The antibody Fv in this study covered a surface formed by two helices, nearby loops and a patch of β-sheet on the double-stranded RNA-binding domain of ribonuclease 3 from Caldanaerobacter subterraneus subsp. tengcongensis. All complexes were modeled, so every contact and binding outcome was a prediction rather than a measurement.

Target: DYKTRLQEVVQSMEVGKITYELVEEIGPDHNKTFVTQVKIGDVVLGIGQGKSKKESEQAAAMEALSKLGI

Starting antibody: VH: EVQLVESGGGLVQPGRSLRLSCTASGFNFDIFNMSWVRQAPGKGLEWVAEIKTELMNYHTEYAESVKGRFTISRDDSKSIVYLQMNSLRTEDTALYYCTRINFSINSIDSDISYYMGVWGKGTTVTVSS VL: DIQMTQSPSSVSASVGDRVTITCRASQSIGSNLNWYQQKPGKAPKLLIYAASSLQSGVPSRFSGSGSGTDFTLTISSLQPEDFASYFCQQNYDDPWTFGGGTKVEME

Here is the predicted structure of the unmutated complex.
């Protein structure tokens, strides 16, 4: 679970607060793609997409972990 | 309490091998990159090796001075990082520190900064005839 | 490998003095430079990351400056607990490398 992993890493290092923000919804109402970004403090570390808000948040967290090299 | 405890140091002859261990506690070991840094008596610090997490395919890096002779590895189930040191030389004599790689994020330029944020007390390796 | 040249190798100073330590990289590293403090018999401790960012809990008398190849650590008013060795370290490229260290000792 990438969201949980990112939470644990951030808590260990006092680097700021994690926030997830929905930044875009793409497509028709019955088949939307959600685009979410994850921030630590004021810094965007990941952007992800999914067919649900939860999936897009997991994708954003995965990108953030990759950028952190963790 | 976050701790790293090194062991396995000792006196060995040149050309011999030694395996160092570093036991981690007080944090989720699996999610952190780990490294070894050494300090020869009365000298400065020298980075030796790094090993990344399982998500990063346990990628390793080595200082040129030890490449081909030393191997860093980790056992996530036991929260231990190892340094296998082969073909030891007198120049390898040092206090060997185990470190956890931490990061900070610069809010101004959004860069990620890495540093050795947690250190053990070290284990001494003496290589002499 | 990126060579880090640190000067001076030692400095004698008194409490209250301003102490300046320099570090030069063999190639541009941007702001990818850390400063560590090491007291006798202890492991190093991070003071400054990203050339100028003060780590949480580090007194404001410590400051870092520079980018590219030339970097400076300054202690504005030396305190008794600041007598220690100081090391710069680049994290721009593998392998990460340290400067040779600067010992700040009581005059």
């Amino acid at each position: 679970d990438y969201k949980t992993r990112l939470q644990e890493v951030v808590q260990s290092m006092e680097v700021g607060k994690i926030t997830y923000e929905l930044v875009e919804e793409i497509g028709p109402d019955h088949n939307k793609t959600f685009v979410t970004q994850v921030k630590i403090g004021d810094v965007v570390l990941g952007i992800g997409q999914g067919k649900s808000k939860k999936e897009s948040e997991q994708a954003a967290a995965m990108e953030a972990l990759s950028k952190l090299g963790i | 309490e976050v701790q790293l405890v090194e062991s396995g140091g000792g006196l060995v002859q040149p050309g011999r091998s030694l395996r160092l261990s570093c036991t981690a506690s007080g944090f989720n070991f699996d999610i952190f990159n780990m490294s070894w840094v050494r300090q020869a008596p009365g000298k400065g610090l020298e980075w030796v090796a790094e090993i990344k997490t399982e998500l990063m395919n346990y990628h390793t890096e080595y200082a040129e001075s030890v490449k081909g002779r030393f191997t860093i590895s980790r056992d996530d189930s036991k929260s231990i990082v190892y340094l296998q040191m082969n073909s030891l030389r007198t120049e390898d004599t040092a206090l060997y520190y185990c470190t956890r790689i931490n990061f900070s994020i610069n809010s101004i330029d959004s860069d990620i900064s890495y540093y050795m944020g947690v250190w053990g007390k070290g284990t001494t390796v003496t290589v002499s005839s | 490998d990126i060579q880090m040249t640190q000067s001076p190798s030692s400095v004698s100073a008194s409490v209250g003095d301003r102490v300046t330590i320099t570090c030069r990289a063999s190639q541009s590293i941007g702001s990818n430079l850390n400063w560590y403090q090491q007291k006798p018999g202890k492991a190093p401790k991070l003071l400054i990351y990203a050339a100028s960012s003060l780590q949480s809990g580090v007194p404001s008398r410590f400051s870092g400056s520079g980018s590219g190849t030339d970097f400076t650590l300054t202690i504005s008013s030396l305190q008794p607990e600041d007598f220690a060795s100081y090391f710069c370290q680049q994290n721009y490229d593998d392998p990460w490398t340290f400067g040779g260290g600067t010992k700040v000792e009581m005059e």

Antibody residues are marked HC (heavy chain) or LC (light chain) and numbered sequentially along each chain; unmarked residues are the target's. Each step began from the best design so far.

Step 1 made the edit HC N102G in CDR-H3, removing an asparagine that rested against target M13. Predicted binding was stronger, and the edit was kept. The glycine hardly reached M13, and HC Y114 lost a hydrogen bond to the K67 backbone, so the contacts did not explain the gain. Glycine may have let the loop bend more easily.

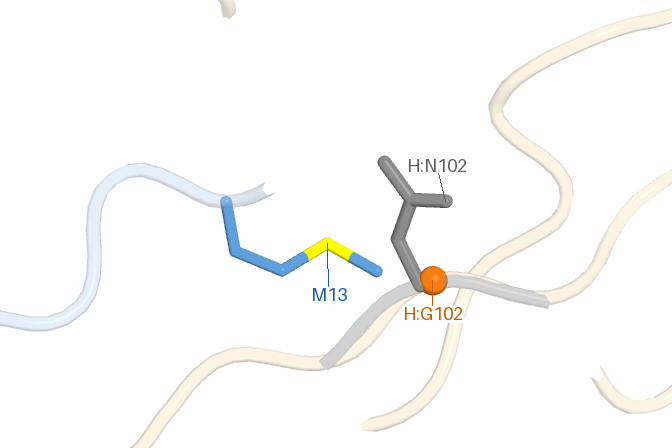
HC N102G beside target M13, with the old side chain in gray, the new residue in orange and the target in blue. Here and below, any dashes link polar atoms that lie close in one sampled model; a bond that most other predictions lack is treated as absent in the text.

Step 2 combined HC D30R and HC F32N in CDR-H1 with HC E54D in CDR-H2. The old aspartate grazed R5, the phenylalanine lay against S12 and M13, and the glutamate had no steady partner. The variant was a better predicted binder and was carried forward. HC D54 formed a salt bridge with R5, plausibly outweighing the like charge of HC R30 nearby and the lost aromatic packing, although no edit was isolated.

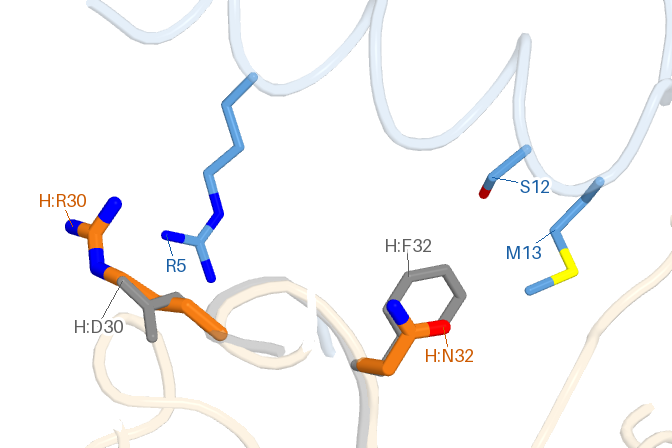
HC F32N and HC D30R with target R5, S12 and M13.

Step 3 tried HC N28S, HC L55F and HC F103H. The asparagine hydrogen-bonded to E8, the leucine touched Y2, R5, L65 and I70, and the phenylalanine sat among V9, M13, V15, L68 and I70. The set was computed to be highly unfavorable and was dropped. No reliable complex emerged to show new contacts, but a polar histidine in hydrophobic surroundings was one possible cause.

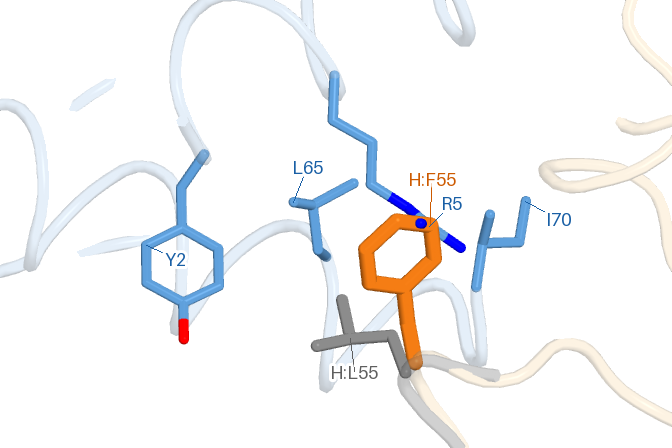
HC L55F laid onto the earlier design's pose, with target Y2, R5, L65 and I70.

In step 4, HC R30Y replaced the arginine lying close to the positive charge of R5. Predicted binding was about the same, and the edit was not kept. Tyrosine leaned on R5 and hydrogen-bonded to E8, while HC I112 lost contact with K67. More attractive local chemistry did not guarantee a net gain.

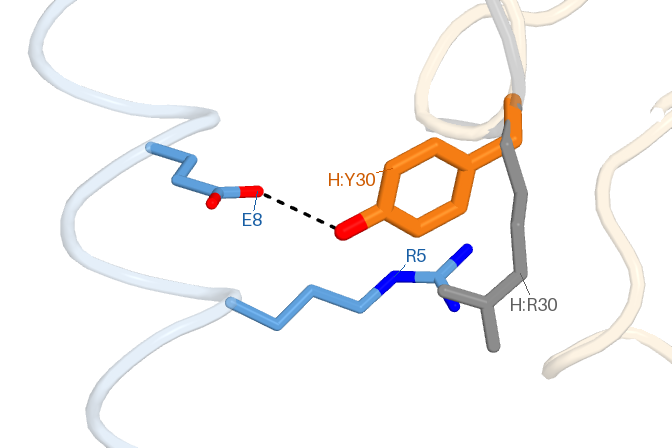
HC R30Y with target R5 and E8.

Step 5, HC T53P, changed a CDR-H2 threonine that hydrogen-bonded to R5 and the I70 backbone. The edit was expected to reduce affinity and was rejected. Proline touched I70 but made neither bond, suggesting that the threonine hydroxyl mattered.

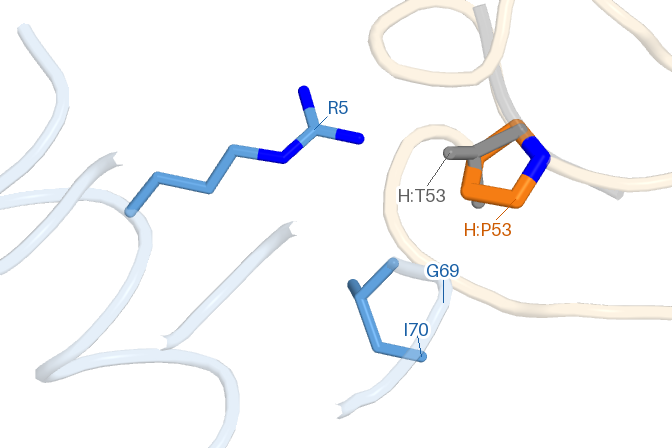
HC T53P with target R5, G69 and I70.

Step 6 joined HC R30Y with HC M56K, HC S110G and LC N32F. The arginine lay near R5, the methionine rested on G69 and I70, the serine grazed V43, and the asparagine had no steady contact. Together the edits were expected to enhance affinity, and all were kept. HC K56 retained the methionine's contacts and added hydrogen bonds to the side chain and backbone of S66, while HC Y30 bonded to R5 and E8. The other edited residues gained no contacts. Lysine, with a nonpolar stem and a hydrogen-bonding tip, was a plausible contributor but was never tested alone.

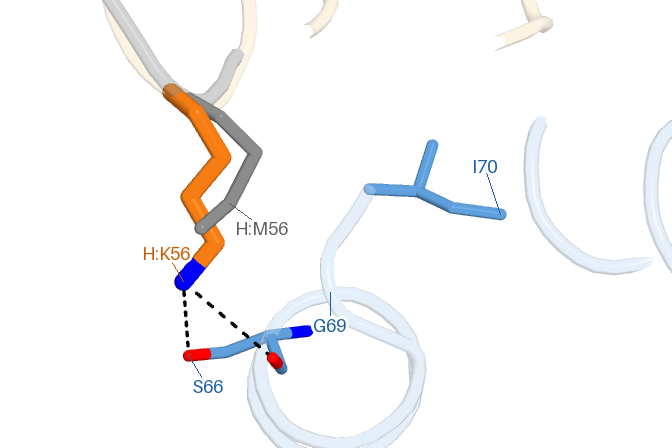
HC M56K with target S66, G69 and I70.

Step 7 brought together HC N32F, HC Y114H and HC G117N. The asparagine brushed S12 and M13, the tyrosine lay against L68 and bonded to its backbone, and the glycine had no steady partner. The set was computed to be neutral and was set aside. The restored phenylalanine covered S12 and M13, histidine kept the L68 bond, and HC N117 grazed M13. HC K56 lost its bond to the S66 backbone, perhaps offsetting the added packing.

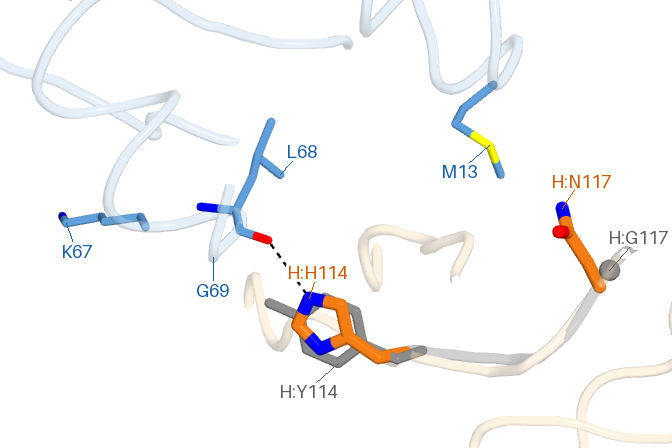
HC Y114H and HC G117N with target M13, K67, L68 and G69.

Step 8 made HC F103M, exchanging the CDR-H3 ring that contacted V9, M13, V15, L68 and I70. This was a poorer predicted binder, so phenylalanine stayed. Methionine no longer reached V9 or V15; a slim, flexible chain probably filled this hydrophobic patch less well than a broad ring.

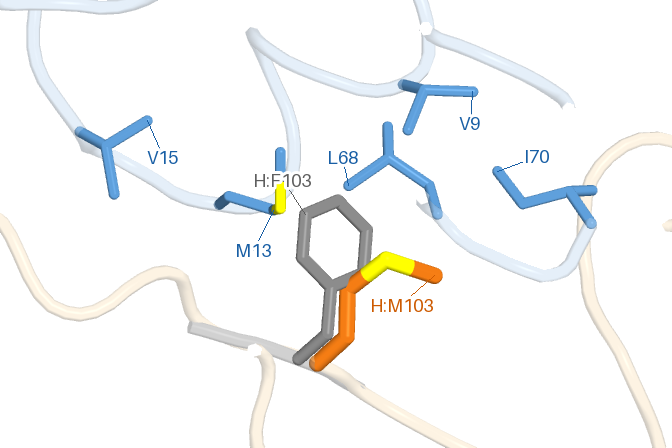
HC F103M with target V9, M13, V15, L68 and I70.

Step 9 tested HC Y114H alone, at the tyrosine that both touched L68 and bonded to its backbone. Expected affinity was essentially unchanged, and tyrosine remained. Histidine preserved the hydrogen bond without the packing, suggesting that the packing was dispensable.

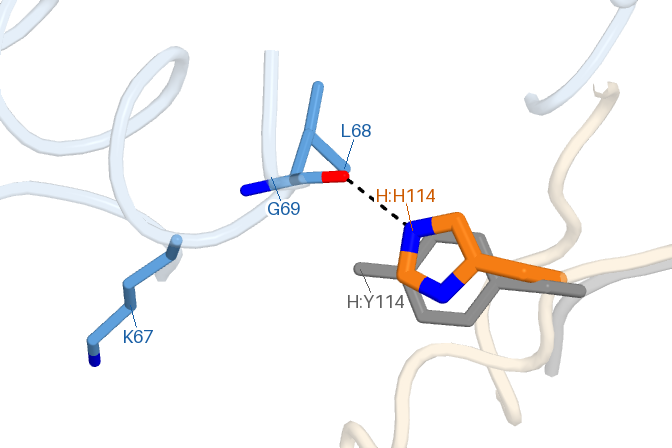
HC Y114H with target K67, L68 and G69.

Step 10 combined HC Y30M, HC D54L, HC L55D and HC R100S. The tyrosine, aspartate and leucine all engaged R5, while the arginine skimmed S12 and M13. Predicted binding was much weaker, and the set was discarded. HC D55 made its own salt bridge with R5, but HC M30 only grazed that residue, HC L54 lost contact, and HC T53 no longer bonded to it. A relocated salt bridge apparently could not replace the wider network.

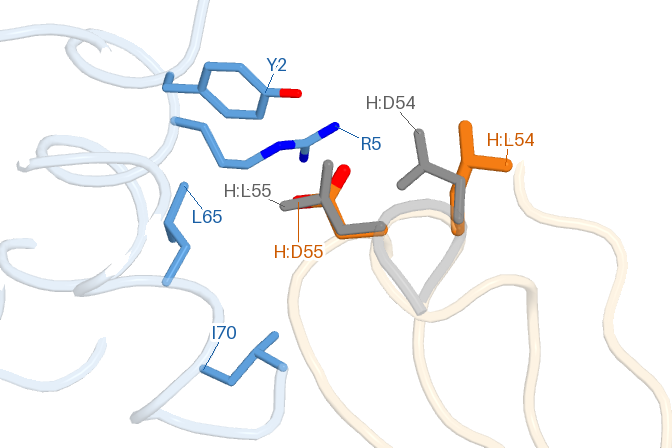
HC L55D and HC D54L with target Y2, R5, L65 and I70.

Step 11, HC Y115F, removed the hydroxyl from a CDR-H3 tyrosine in slight contact with M13. The variant was a comparable predicted binder and was not adopted. Phenylalanine made no steady contact, so the original touch probably contributed little.

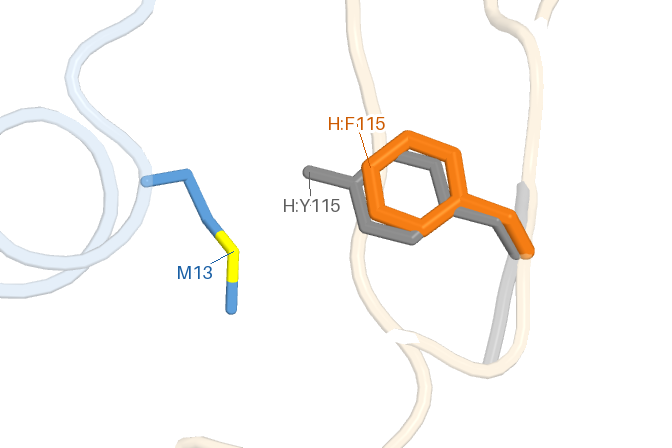
HC Y115F with target M13.

In step 12, HC I108V shortened a CDR-H3 side chain with no lasting target contact. The edit was computed to be neutral and was left out. Valine also stayed clear of the target, which likely explained the result.

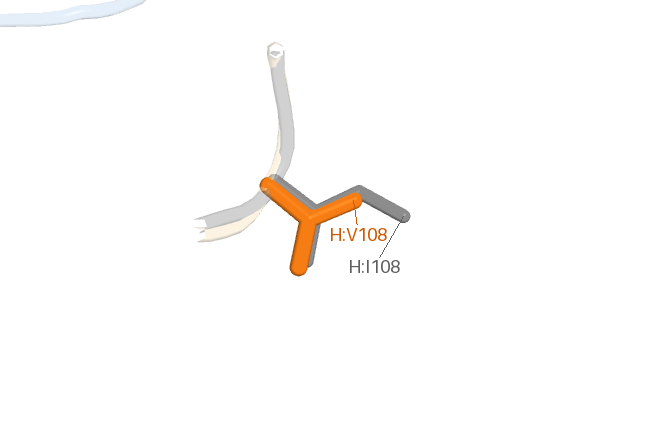
HC I108V, with no target residue close enough to be drawn.

Step 13 introduced HC N57D at a CDR-H2 asparagine lacking a steady partner. Predicted binding hardly moved, and asparagine stayed. Aspartate found no partner either, so its charge was presumably too remote to matter.

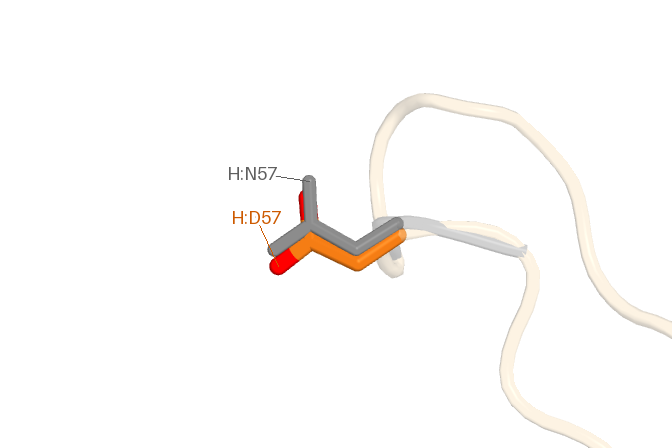
HC N57D, with no target residue near enough to show.

Step 14 made HC I31Y, HC R100L, HC N106W and HC Y114Q. The isoleucine lay against E8 and V9, the arginine brushed S12 and M13, the asparagine grazed V43, and the tyrosine held L68. These edits were expected to reduce affinity sharply and were dropped. The antibody could not be placed reliably, leaving the cause open; crowding of the target helix by HC Y31 was one possibility.

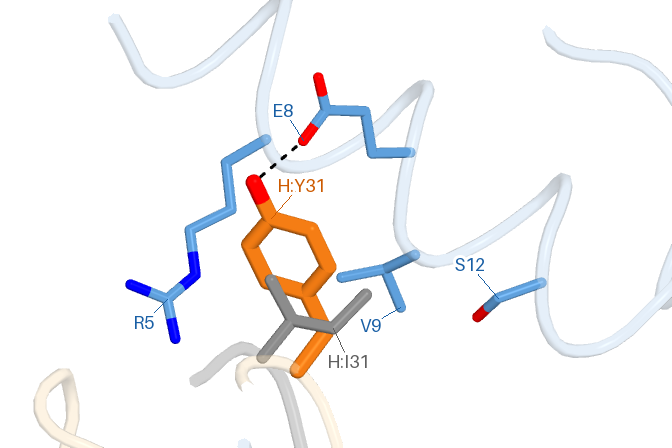
HC I31Y with target R5, E8, V9 and S12.

Step 15 tried HC Y30F, HC L55S, HC I112L and HC Y114N. Beforehand, HC Y30 bonded to R5 and E8, HC L55 touched R5 and L65, and the other two contacted L68. The result was a far poorer predicted binder and was rejected. HC F30 lost the hydrogen bonds, HC S55 traded packing for a bond to the I70 backbone, and HC N114 lost L68, although HC L112 still reached it. The losses probably added up.

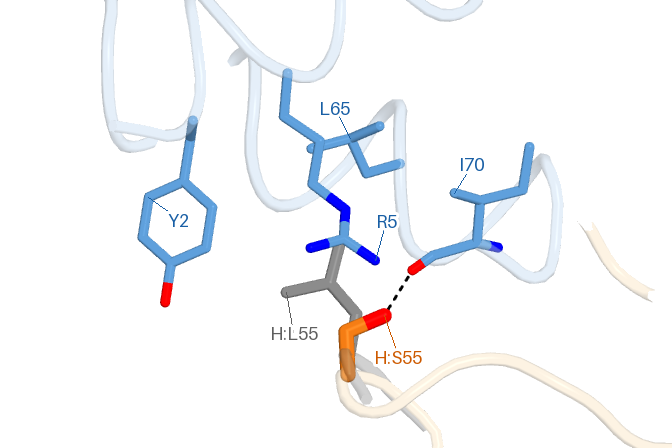
HC L55S with target Y2, R5, L65 and I70.

Step 16 combined HC N33D, HC K52R, HC D54E and HC G102A. The asparagine bonded to the G69 backbone, the lysine grazed G69, the aspartate paired with R5, and the glycine skimmed M13. The combination was computed to be strongly unfavorable and was not kept. HC R52 took over the G69 bond and HC A102 pressed against M13, but HC E54 formed no salt bridge. That loss may have been costly, as may the charge of HC D33 beside the target backbone.

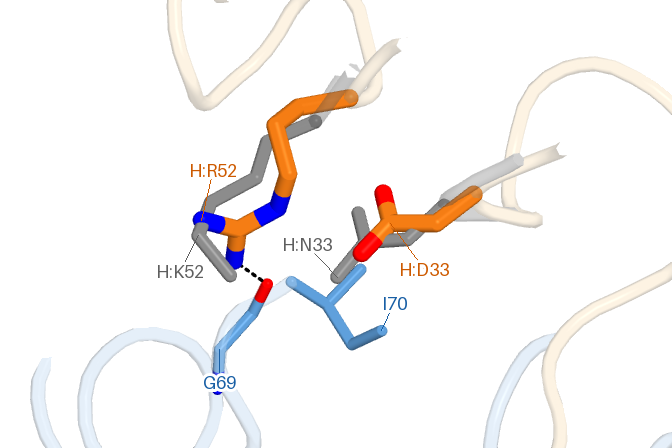
HC N33D and HC K52R with target G69 and I70.

Step 17, HC I105Y, replaced a CDR-H3 isoleucine nestled among V15, I40, V43 and L68. Predicted binding was far weaker, so isoleucine stayed. Tyrosine retained only V43, and HC F103 lost V15. The long, polar-tipped ring probably did not fit the hollow and disturbed its neighbor.

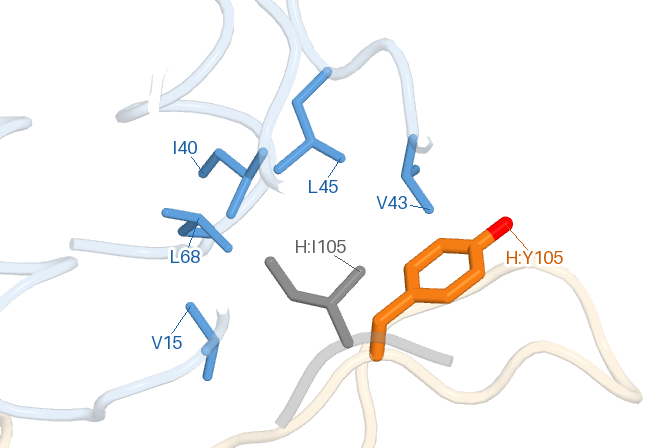
HC I105Y with target V15, I40, V43, L45 and L68.

The overall best design came from step 6 and was a far better predicted binder than the start. It carried HC D30Y, HC F32N, HC E54D, HC M56K, HC N102G, HC S110G and LC N32F.

Final antibody: VH: EVQLVESGGGLVQPGRSLRLSCTASGFNFYINNMSWVRQAPGKGLEWVAEIKTDLKNYHTEYAESVKGRFTISRDDSKSIVYLQMNSLRTEDTALYYCTRIGFSINSIDGDISYYMGVWGKGTTVTVSS VL: DIQMTQSPSSVSASVGDRVTITCRASQSIGSFLNWYQQKPGKAPKLLIYAASSLQSGVPSRFSGSGSGTDFTLTISSLQPEDFASYFCQQNYDDPWTFGGGTKVEME

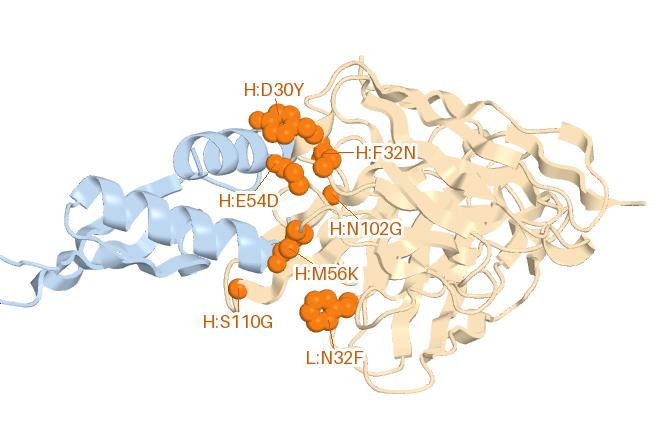
The whole final complex, with the target in pale blue, the antibody in pale orange and side chains that differ from the start as orange spheres.

The predictions favored a well-fitted hydrophobic center: an aromatic ring at HC 103 against V9, M13 and V15, and a branched aliphatic chain at HC 105 toward I40 and V43. Beside it, they favored a small hydroxyl-bearing residue at HC 53, linking R5 to the I70 backbone. Single edits supported each of these choices, as well as glycine at HC 102.

Evidence from grouped edits was less certain. It favored surrounding R5 with tyrosine at HC 30, a short acid at HC 54 and leucine at HC 55, and offering the backbone from S66 to G69 hydrogen-bond donors at HC 33, HC 56 and HC 114. Conservative edits at HC 57, HC 108 and HC 115 made little predicted difference. The predictions argued against proline at HC 53, methionine at HC 103, a bulky ring at HC 105, and combinations that dismantled the network around R5.